Client: My target is the large ribosomal subunit protein uL23.

Its sequence: MEARDIILKPLITEKSVAKMSEGKYAFKVRLDANKTQIKQAIEEIFGVTVVRVNTMRVRGKLRRQGKYIGRRSDWKKAIVQLKEGDSIKVFEGL

My starting minibinder: EFKLLKYVVRLANKGNEKRAEKYIKVFKKLFEYAKTRDEKIKEELKPYYKDLTDDQLRMLADFLVEIAKKEGTPKISFDEMFSILLELKEN

Predicted structure:
């Protein structure tokens, strides 16, 4: 499974942005990805060392479309902690 | 204007204000190039992106588009931003 298939996009919220200074970065990842896969993918894409991965499953929101109610797909949030001194340079501006 | 962009870049550079200001200008120029397609801006931007992988450019495009979306301006899609970054890398 390719790293680009595991790490879907960065998550930008007030909380996640505030944690970037601590070397913590939040990503949307594949629901079926485990912590080892996420660690390796981030290290491959960005050339950094990941020391910890925390994941949580985010329940899809309920959506109404006319008289029908459906639930959007669940997704997985990953917060990665980089080794002290490492950063994701792409987000800093290089 | 560009409040979120400035905040994010300053946090990412951990108080290195000179480096933060440099990259705030670079990202602003990237958005300006998307709007104007000014060749002088394009040439100025190329050195920043020529050595990045396609996966890194994809992540950067998602990052910038999300910031623009939350700011409400500029209006730019992922496909537009990613295409521009690939153009800067190759040309």
């Amino acid at each position: 499974m390719e790293a680009r298939d595991i790490i879907l996009k960065p998550l930008i919220t007030e909380k996640s942005v505030a944690k970037m200074s601590e070397g913590k970065y939040a990503f949307k990842v594949r629901l079926d990805a485990n912590k080892t896969q996420i660690k390796q993918a981030i290290e491959e894409i960005f050339g950094v060392t990941v020391v910890r991965v925390n994941t949580m499953r985010v329940r899809g929101k309920l959506r109404r479309q006319g008289k029908y109610i459906g639930r959007r797909s669940d997704w997985k949030k990953a917060i990665v902690q980089l080794k002290e001194g490492d950063s994701i340079k792409v987000f800093e501006g290089l | 204007e560009f409040k979120l962009l400035k905040y994010v870049v300053r946090l990412a550079n951990k108080g290195n204000e000179k480096r933060a200001e440099k990259y705030i200008k670079v990202f602003k120029k990237l958005f300006e190039y998307a709007k104007t397609r000014d060749e002088k801006i394009k040439e100025e931007l190329k050195p920043y992106y020529k050595d990045l992988t396609d996966d890194q450019l994809r992540m950067l495009a998602d990052f910038l588009v999300e910031i623009a979306k939350k700011e409400g301006t500029p209006k730019i899609s992922f496909d537009e931003m990613f295409s521009i970054l690939l153009e800067l890398k190759e040309n």

Where does the binder sit?

Consultant: It covers a largely hydrophobic surface that includes target Ile12, Val17, Ile45 and Phe91, and reaches the C-terminal tail, Glu92 to Leu94. All structures and binding changes here are predictions, not measurements. Each trial is compared with the parent sequence, the best design so far.

Client: Is the phenylalanine 27 to histidine variant predicted to bind more strongly?

Consultant: No, it appears comparable, so the parent sequence stays. In binder helix 2, Phe27 rests against target Gly93. Histidine only grazes it, at no evident cost.

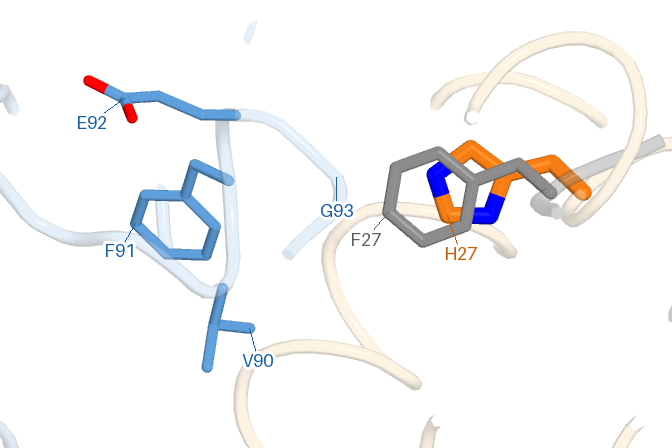
Phenylalanine 27 (gray) to histidine (orange), with target Phe91 and Gly93 (blue). Here and below, any dashes link polar atoms that lie close in one sampled model; the text counts only contacts that most of the models share.

Client: For leucine 11 to lysine, which way does binding move?

Consultant: Upward: predicted binding improves, and the mutation is kept. This helix 1 residue still touches target Val17, leaves Ala18 and forms a backbone-to-backbone hydrogen bond with Ser21. Binder Val8 also reaches target Met20, and binder Lys14 bonds to target Asp86's backbone. Which change matters is unclear.

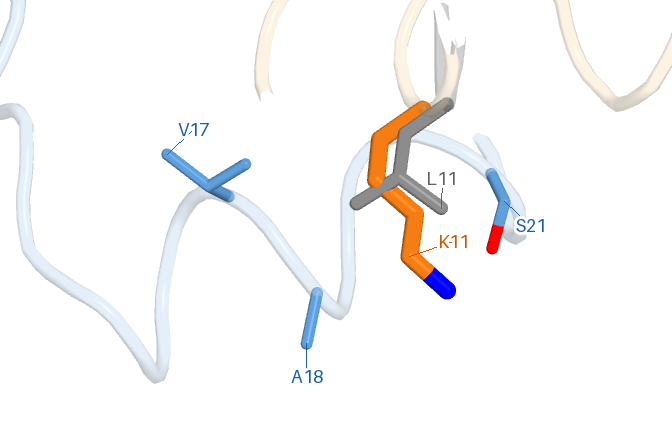
Leucine 11 to lysine, with target Val17, Ala18 and Ser21.

Client: Does asparagine 13 to arginine bring stronger binding than the parent sequence?

Consultant: No, predicted binding weakens, so Asn13 stays. Both residues hydrogen-bond to target Glu92's backbone, and arginine adds a salt bridge to its side chain, while binder Lys14 loses target Asp86. These contacts don't readily explain the decline.

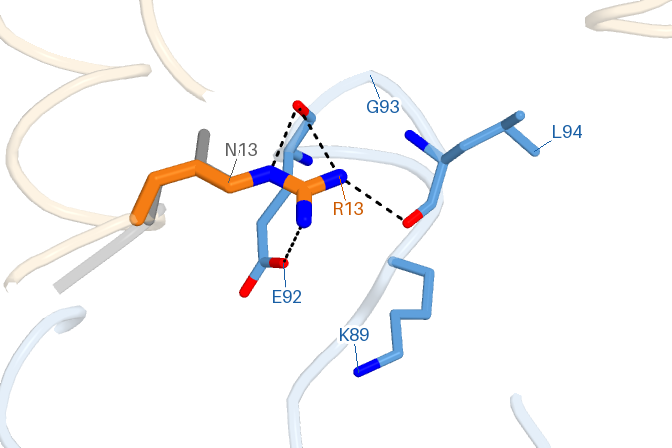
Asparagine 13 to arginine, with target Lys89 and Glu92.

Client: What happens to binding with aspartate 62 to isoleucine?

Consultant: It is expected to stay put, and Asp62 remains. Either side chain lies against target Lys9 and Pro10 from helix 4, suggesting the charge is dispensable.

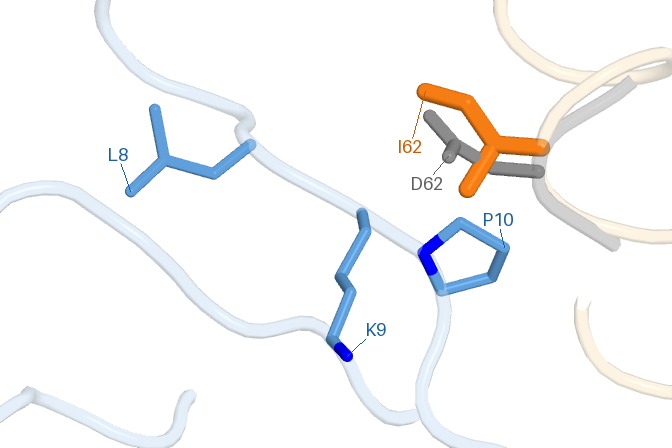
Aspartate 62 to isoleucine, with target Lys9 and Pro10.

Client: Is methionine 59 to phenylalanine predicted to strengthen binding?

Consultant: No, modelled binding is weaker. Met59, in helix 4, nestles against target Ile7 and Phe46. The ring also reaches target Lys9, Pro10, Phe27 and Ile45, but binder Asp55 and Gln56 stop packing against Ile45. Flexible methionine probably fits without displacing its neighbours, and it stays.

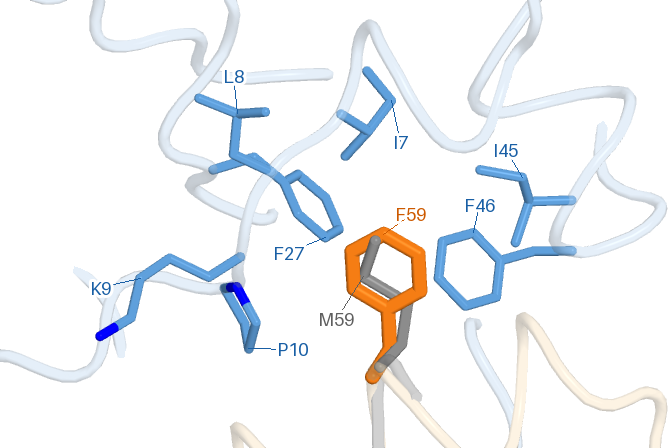
Methionine 59 to phenylalanine, with target Ile7, Ile45 and Phe46.

Client: For leucine 4 to phenylalanine, what is the direction of any change?

Consultant: Upward: computed binding improves, and Phe4 carries forward. Leucine had no stable contact, whereas the ring extends from helix 1 to target Ile12 and Glu14. Binder Tyr7 gains a hydrogen bond to Glu14's backbone, though binder Lys70 releases Ile12. Covering that hydrophobic isoleucine with a ring plausibly helps.

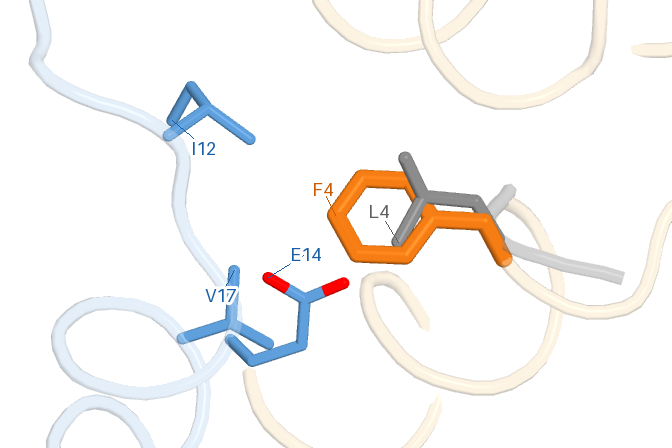
Leucine 4 to phenylalanine, with target Ile12 and Glu14.

Client: Does alanine 12 to tyrosine bring about stronger binding?

Consultant: No, predicted binding weakens, so Ala12 stays. Alanine touches target Glu92. Tyrosine adds target Met20, Tyr25, Ile88 and Phe91, hydrogen-bonding to Tyr25 and Ile88's backbone. Accommodating its bulk may cost more than those contacts repay.

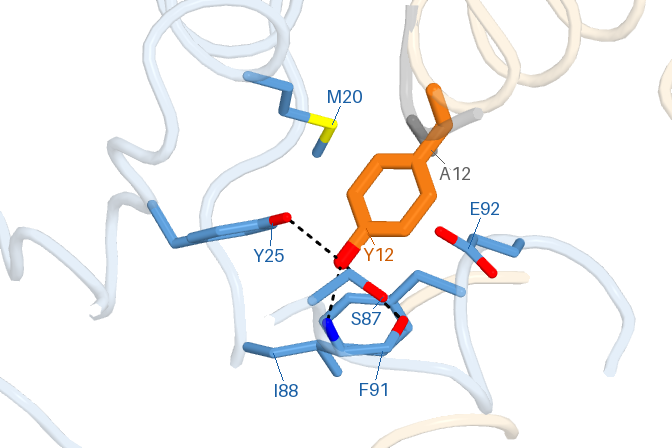
Alanine 12 to tyrosine, with target Met20, Tyr25 and Ile88.

Client: What happens with lysine 11 to tryptophan?

Consultant: Predicted binding holds steady, and Lys11 remains. Both residues meet target Val17 and Ala18 here. Tryptophan trades the backbone hydrogen bond with target Ser21 for packing, so that bond seems optional.

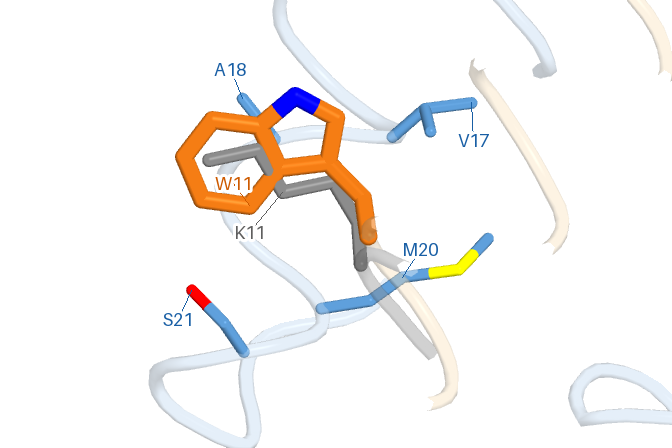
Lysine 11 to tryptophan, with target Val17, Ala18 and Ser21.

Client: Is the asparagine 13 to lysine variant predicted to bind more strongly?

Consultant: No, it appears weaker and is set aside. Lysine forms a salt bridge with target Glu92 but loses asparagine's bond to that backbone, and binder Lys14 again loses target Asp86. Together with arginine, this suggests long, positive side chains suit this end of helix 1 poorly.

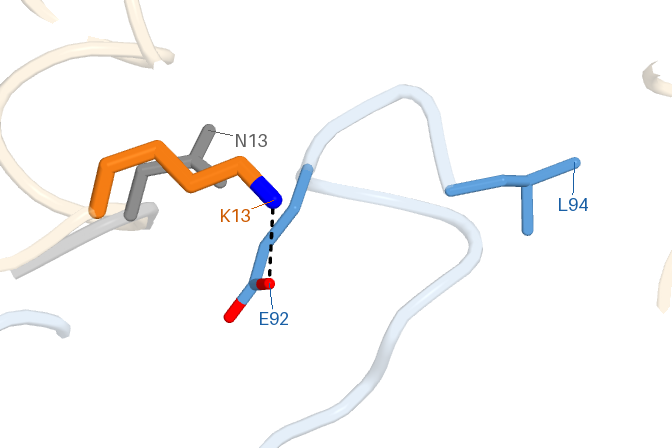
Asparagine 13 to lysine, with target Glu92 and Leu94.

Client: For tyrosine 48 to phenylalanine, which way does binding go?

Consultant: Neither way in the prediction, so Tyr48 stays. Both rings merely brush target Leu94 from helix 3, and the hydroxyl seems to contribute little.

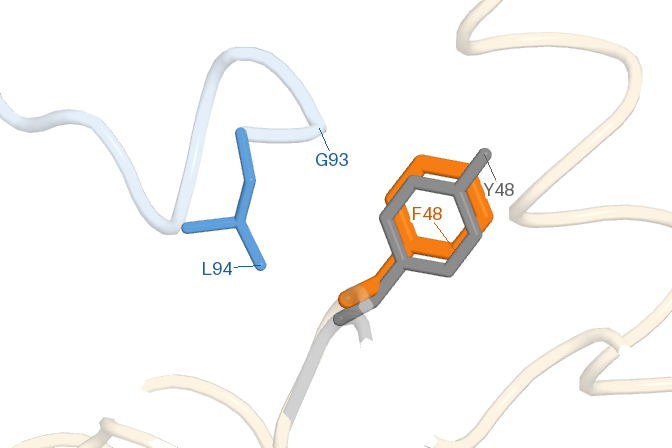
Tyrosine 48 to phenylalanine, with target Gly93 and Leu94.

Client: Does phenylalanine 63 to tryptophan improve on the parent sequence?

Consultant: No, modelled binding weakens, and Phe63 is retained. From helix 4 it contacts target Ile12 and Phe91. Tryptophan adds target Pro10 and Met20, but binder Phe4 and Tyr7 lose target Glu14. The larger ring may nudge helix 1 aside.

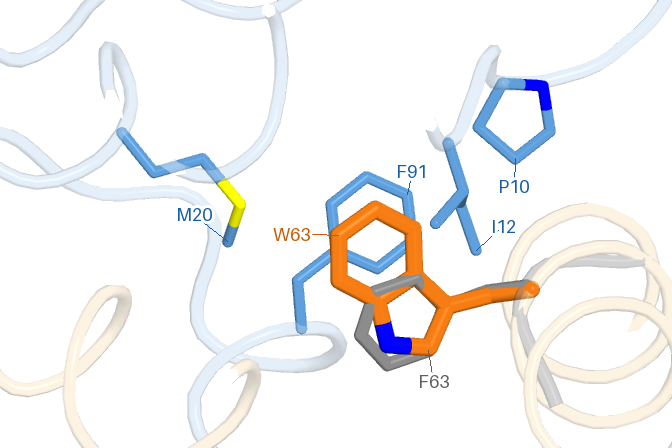
Phenylalanine 63 to tryptophan, with target Ile12, Met20 and Phe91.

Client: What happens to binding with valine 8 to tyrosine?

Consultant: It is expected to fall, so Val8 stays. Tyrosine keeps valine's contact with target Val17 and adds Ile12, while binder Phe4 and Tyr7 again leave target Glu14. Helix 1 probably seats better over a compact side chain.

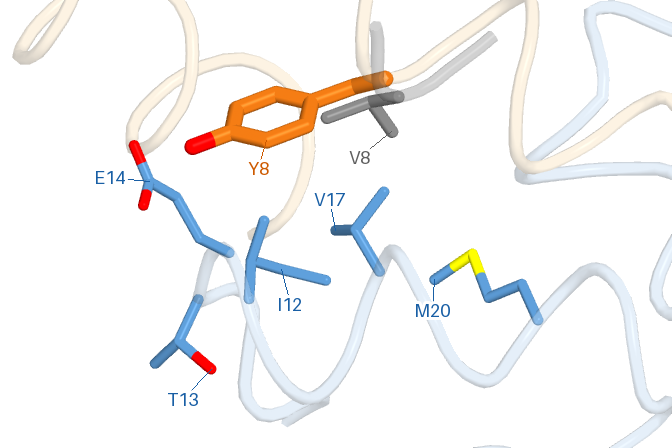
Valine 8 to tyrosine, with target Ile12, Glu14 and Val17.

Client: Is tyrosine 23 to glycine predicted to strengthen binding?

Consultant: Yes, it appears stronger, and Gly23 joins the parent sequence. Tyrosine, in helix 2, lay along target Glu92, Gly93 and Leu94, hydrogen-bonding to Leu94's backbone. Glycine scarcely reaches them, but binder Arg19 and Lys22 now meet Leu94, and binder Ala12 meets target Phe91. Removing the ring may let the tail settle closer, outweighing glycine's usual cost in a helix.

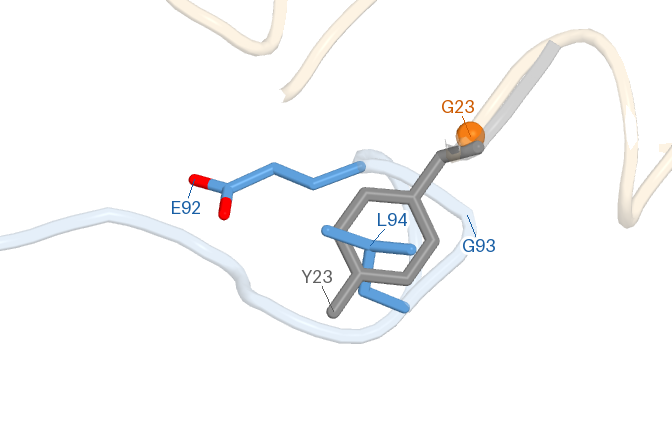
Tyrosine 23 to glycine, with target Glu92, Gly93 and Leu94.

Client: For lysine 14 to proline, what is the direction of any change?

Consultant: No shift is predicted, and Lys14 remains. Proline keeps this loop against target Ser21 but loses the hydrogen bond to Asp86's backbone, which therefore looks unimportant.

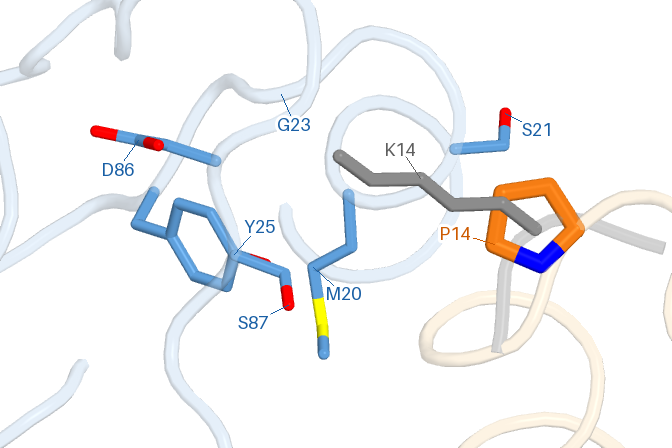
Lysine 14 to proline, with target Ser21 and Asp86.

Client: Does aspartate 55 to methionine bring stronger binding?

Consultant: No, computed binding matches the parent sequence, which stands. Both side chains touch target Arg4 and Ile45 from helix 4, with no apparent preference for charge or hydrophobicity.

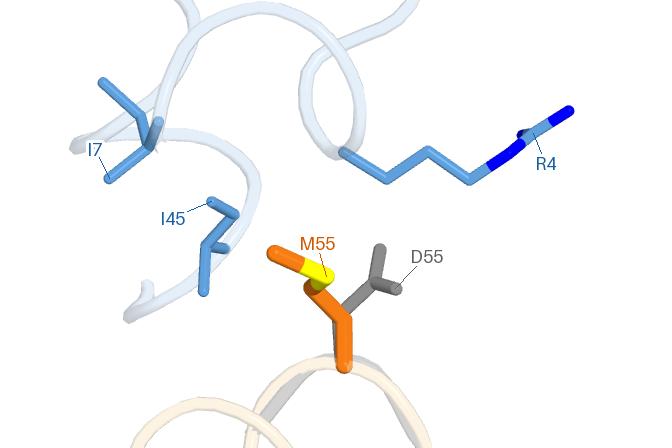
Aspartate 55 to methionine, with target Arg4 and Ile45.

Client: What happens with lysine 11 to phenylalanine?

Consultant: Binding is expected to stay level, so Lys11 stays. Contacts with target Val17 and Ala18 persist, and lysine's hydrocarbon stem may serve as well as a ring.

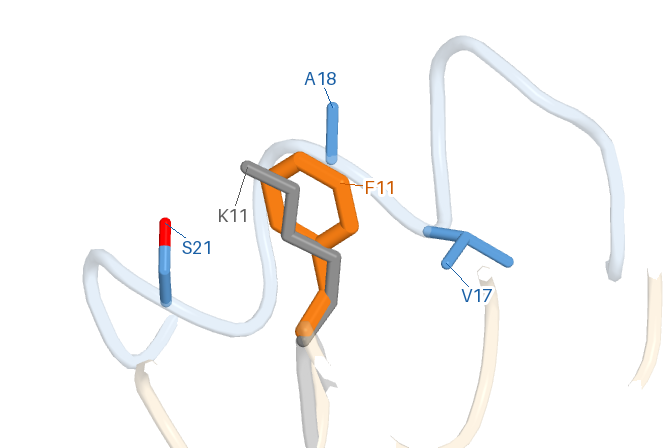
Lysine 11 to phenylalanine, with target Val17 and Ala18.

Client: Is the tyrosine 7 to leucine variant predicted to bind more strongly?

Consultant: No, it appears comparable, and Tyr7 remains. Leucine gives up the hydrogen bond to target Glu14's backbone and most of the contact with Val17, so neither seems essential.

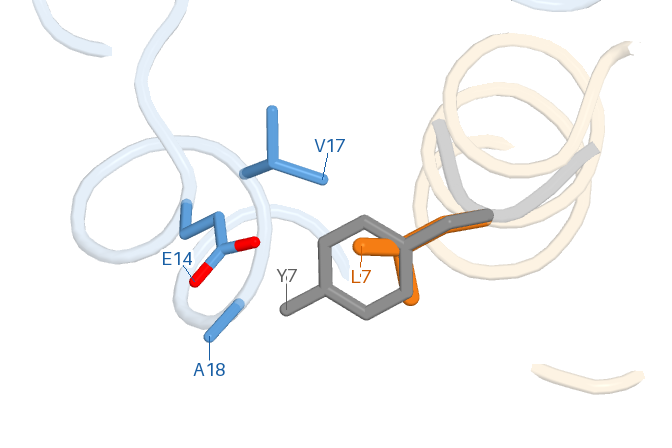
Tyrosine 7 to leucine, with target Glu14 and Val17.

Client: For phenylalanine 27 to lysine, which way does binding move?

Consultant: Sharply downward in the prediction, so binder Phe27 stays. Its ring now lies against target Phe91 and Gly93. The lysine variant cannot be placed reliably, leaving its contacts unknown. A charge may disrupt this hydrophobic patch or the binder's own fold.

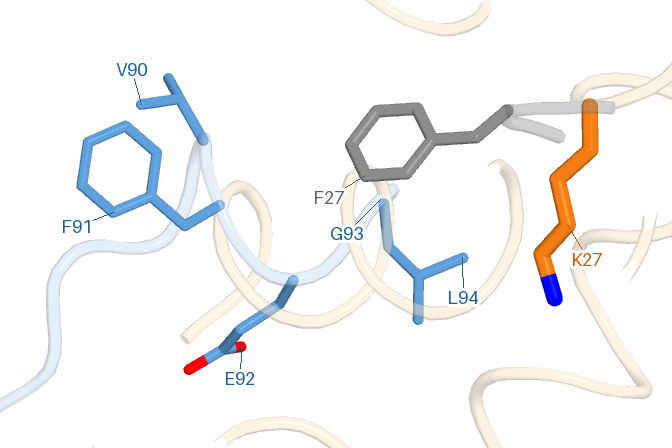
Phenylalanine 27 to lysine, overlaid on the parent sequence's pose, with target Phe91 and Gly93.

Client: Which design ranks best overall?

Consultant: The one combining leucine 4 to phenylalanine, leucine 11 to lysine and tyrosine 23 to glycine. It is predicted to bind far better than the start, with a confidently modelled interface.

Its sequence: EFKFLKYVVRKANKGNEKRAEKGIKVFKKLFEYAKTRDEKIKEELKPYYKDLTDDQLRMLADFLVEIAKKEGTPKISFDEMFSILLELKEN

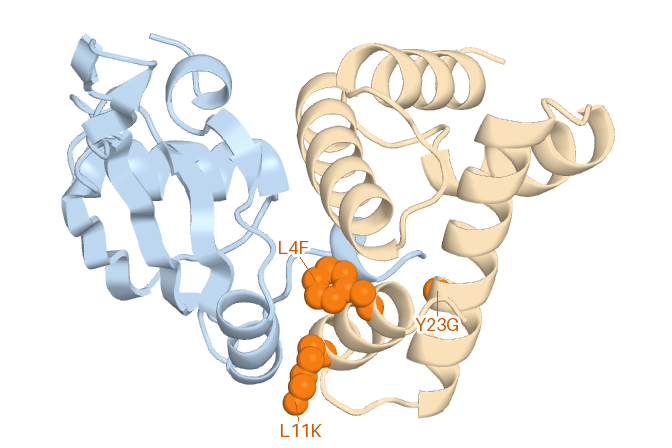
The final complex, with target pale blue, binder pale orange and side chains that differ from the start as orange spheres.

Client: What does this target want from a binder?

Consultant: The predictions favor hydrophobic side chains sized to fit: binder Phe4 on target Ile12, Val8 on Val17, Met59 on Ile7, Ile45 and Phe46, Phe63 on Ile12 and Phe91, and an uncharged ring at 27 beside Phe91 and Gly93. Along the target's tail, they favor binder Asn13 bonding to Glu92's backbone and Gly23 leaving room. At binder position 11, lysine outranks leucine, and aromatic rings match lysine. Positions 7, 14, 48, 55 and 62 tolerate the mutations tried.

They disfavor larger aromatic replacements at binder positions 8, 12, 59 and 63, even though these add contacts, as well as long positive side chains at 13 and, above all, lysine at 27.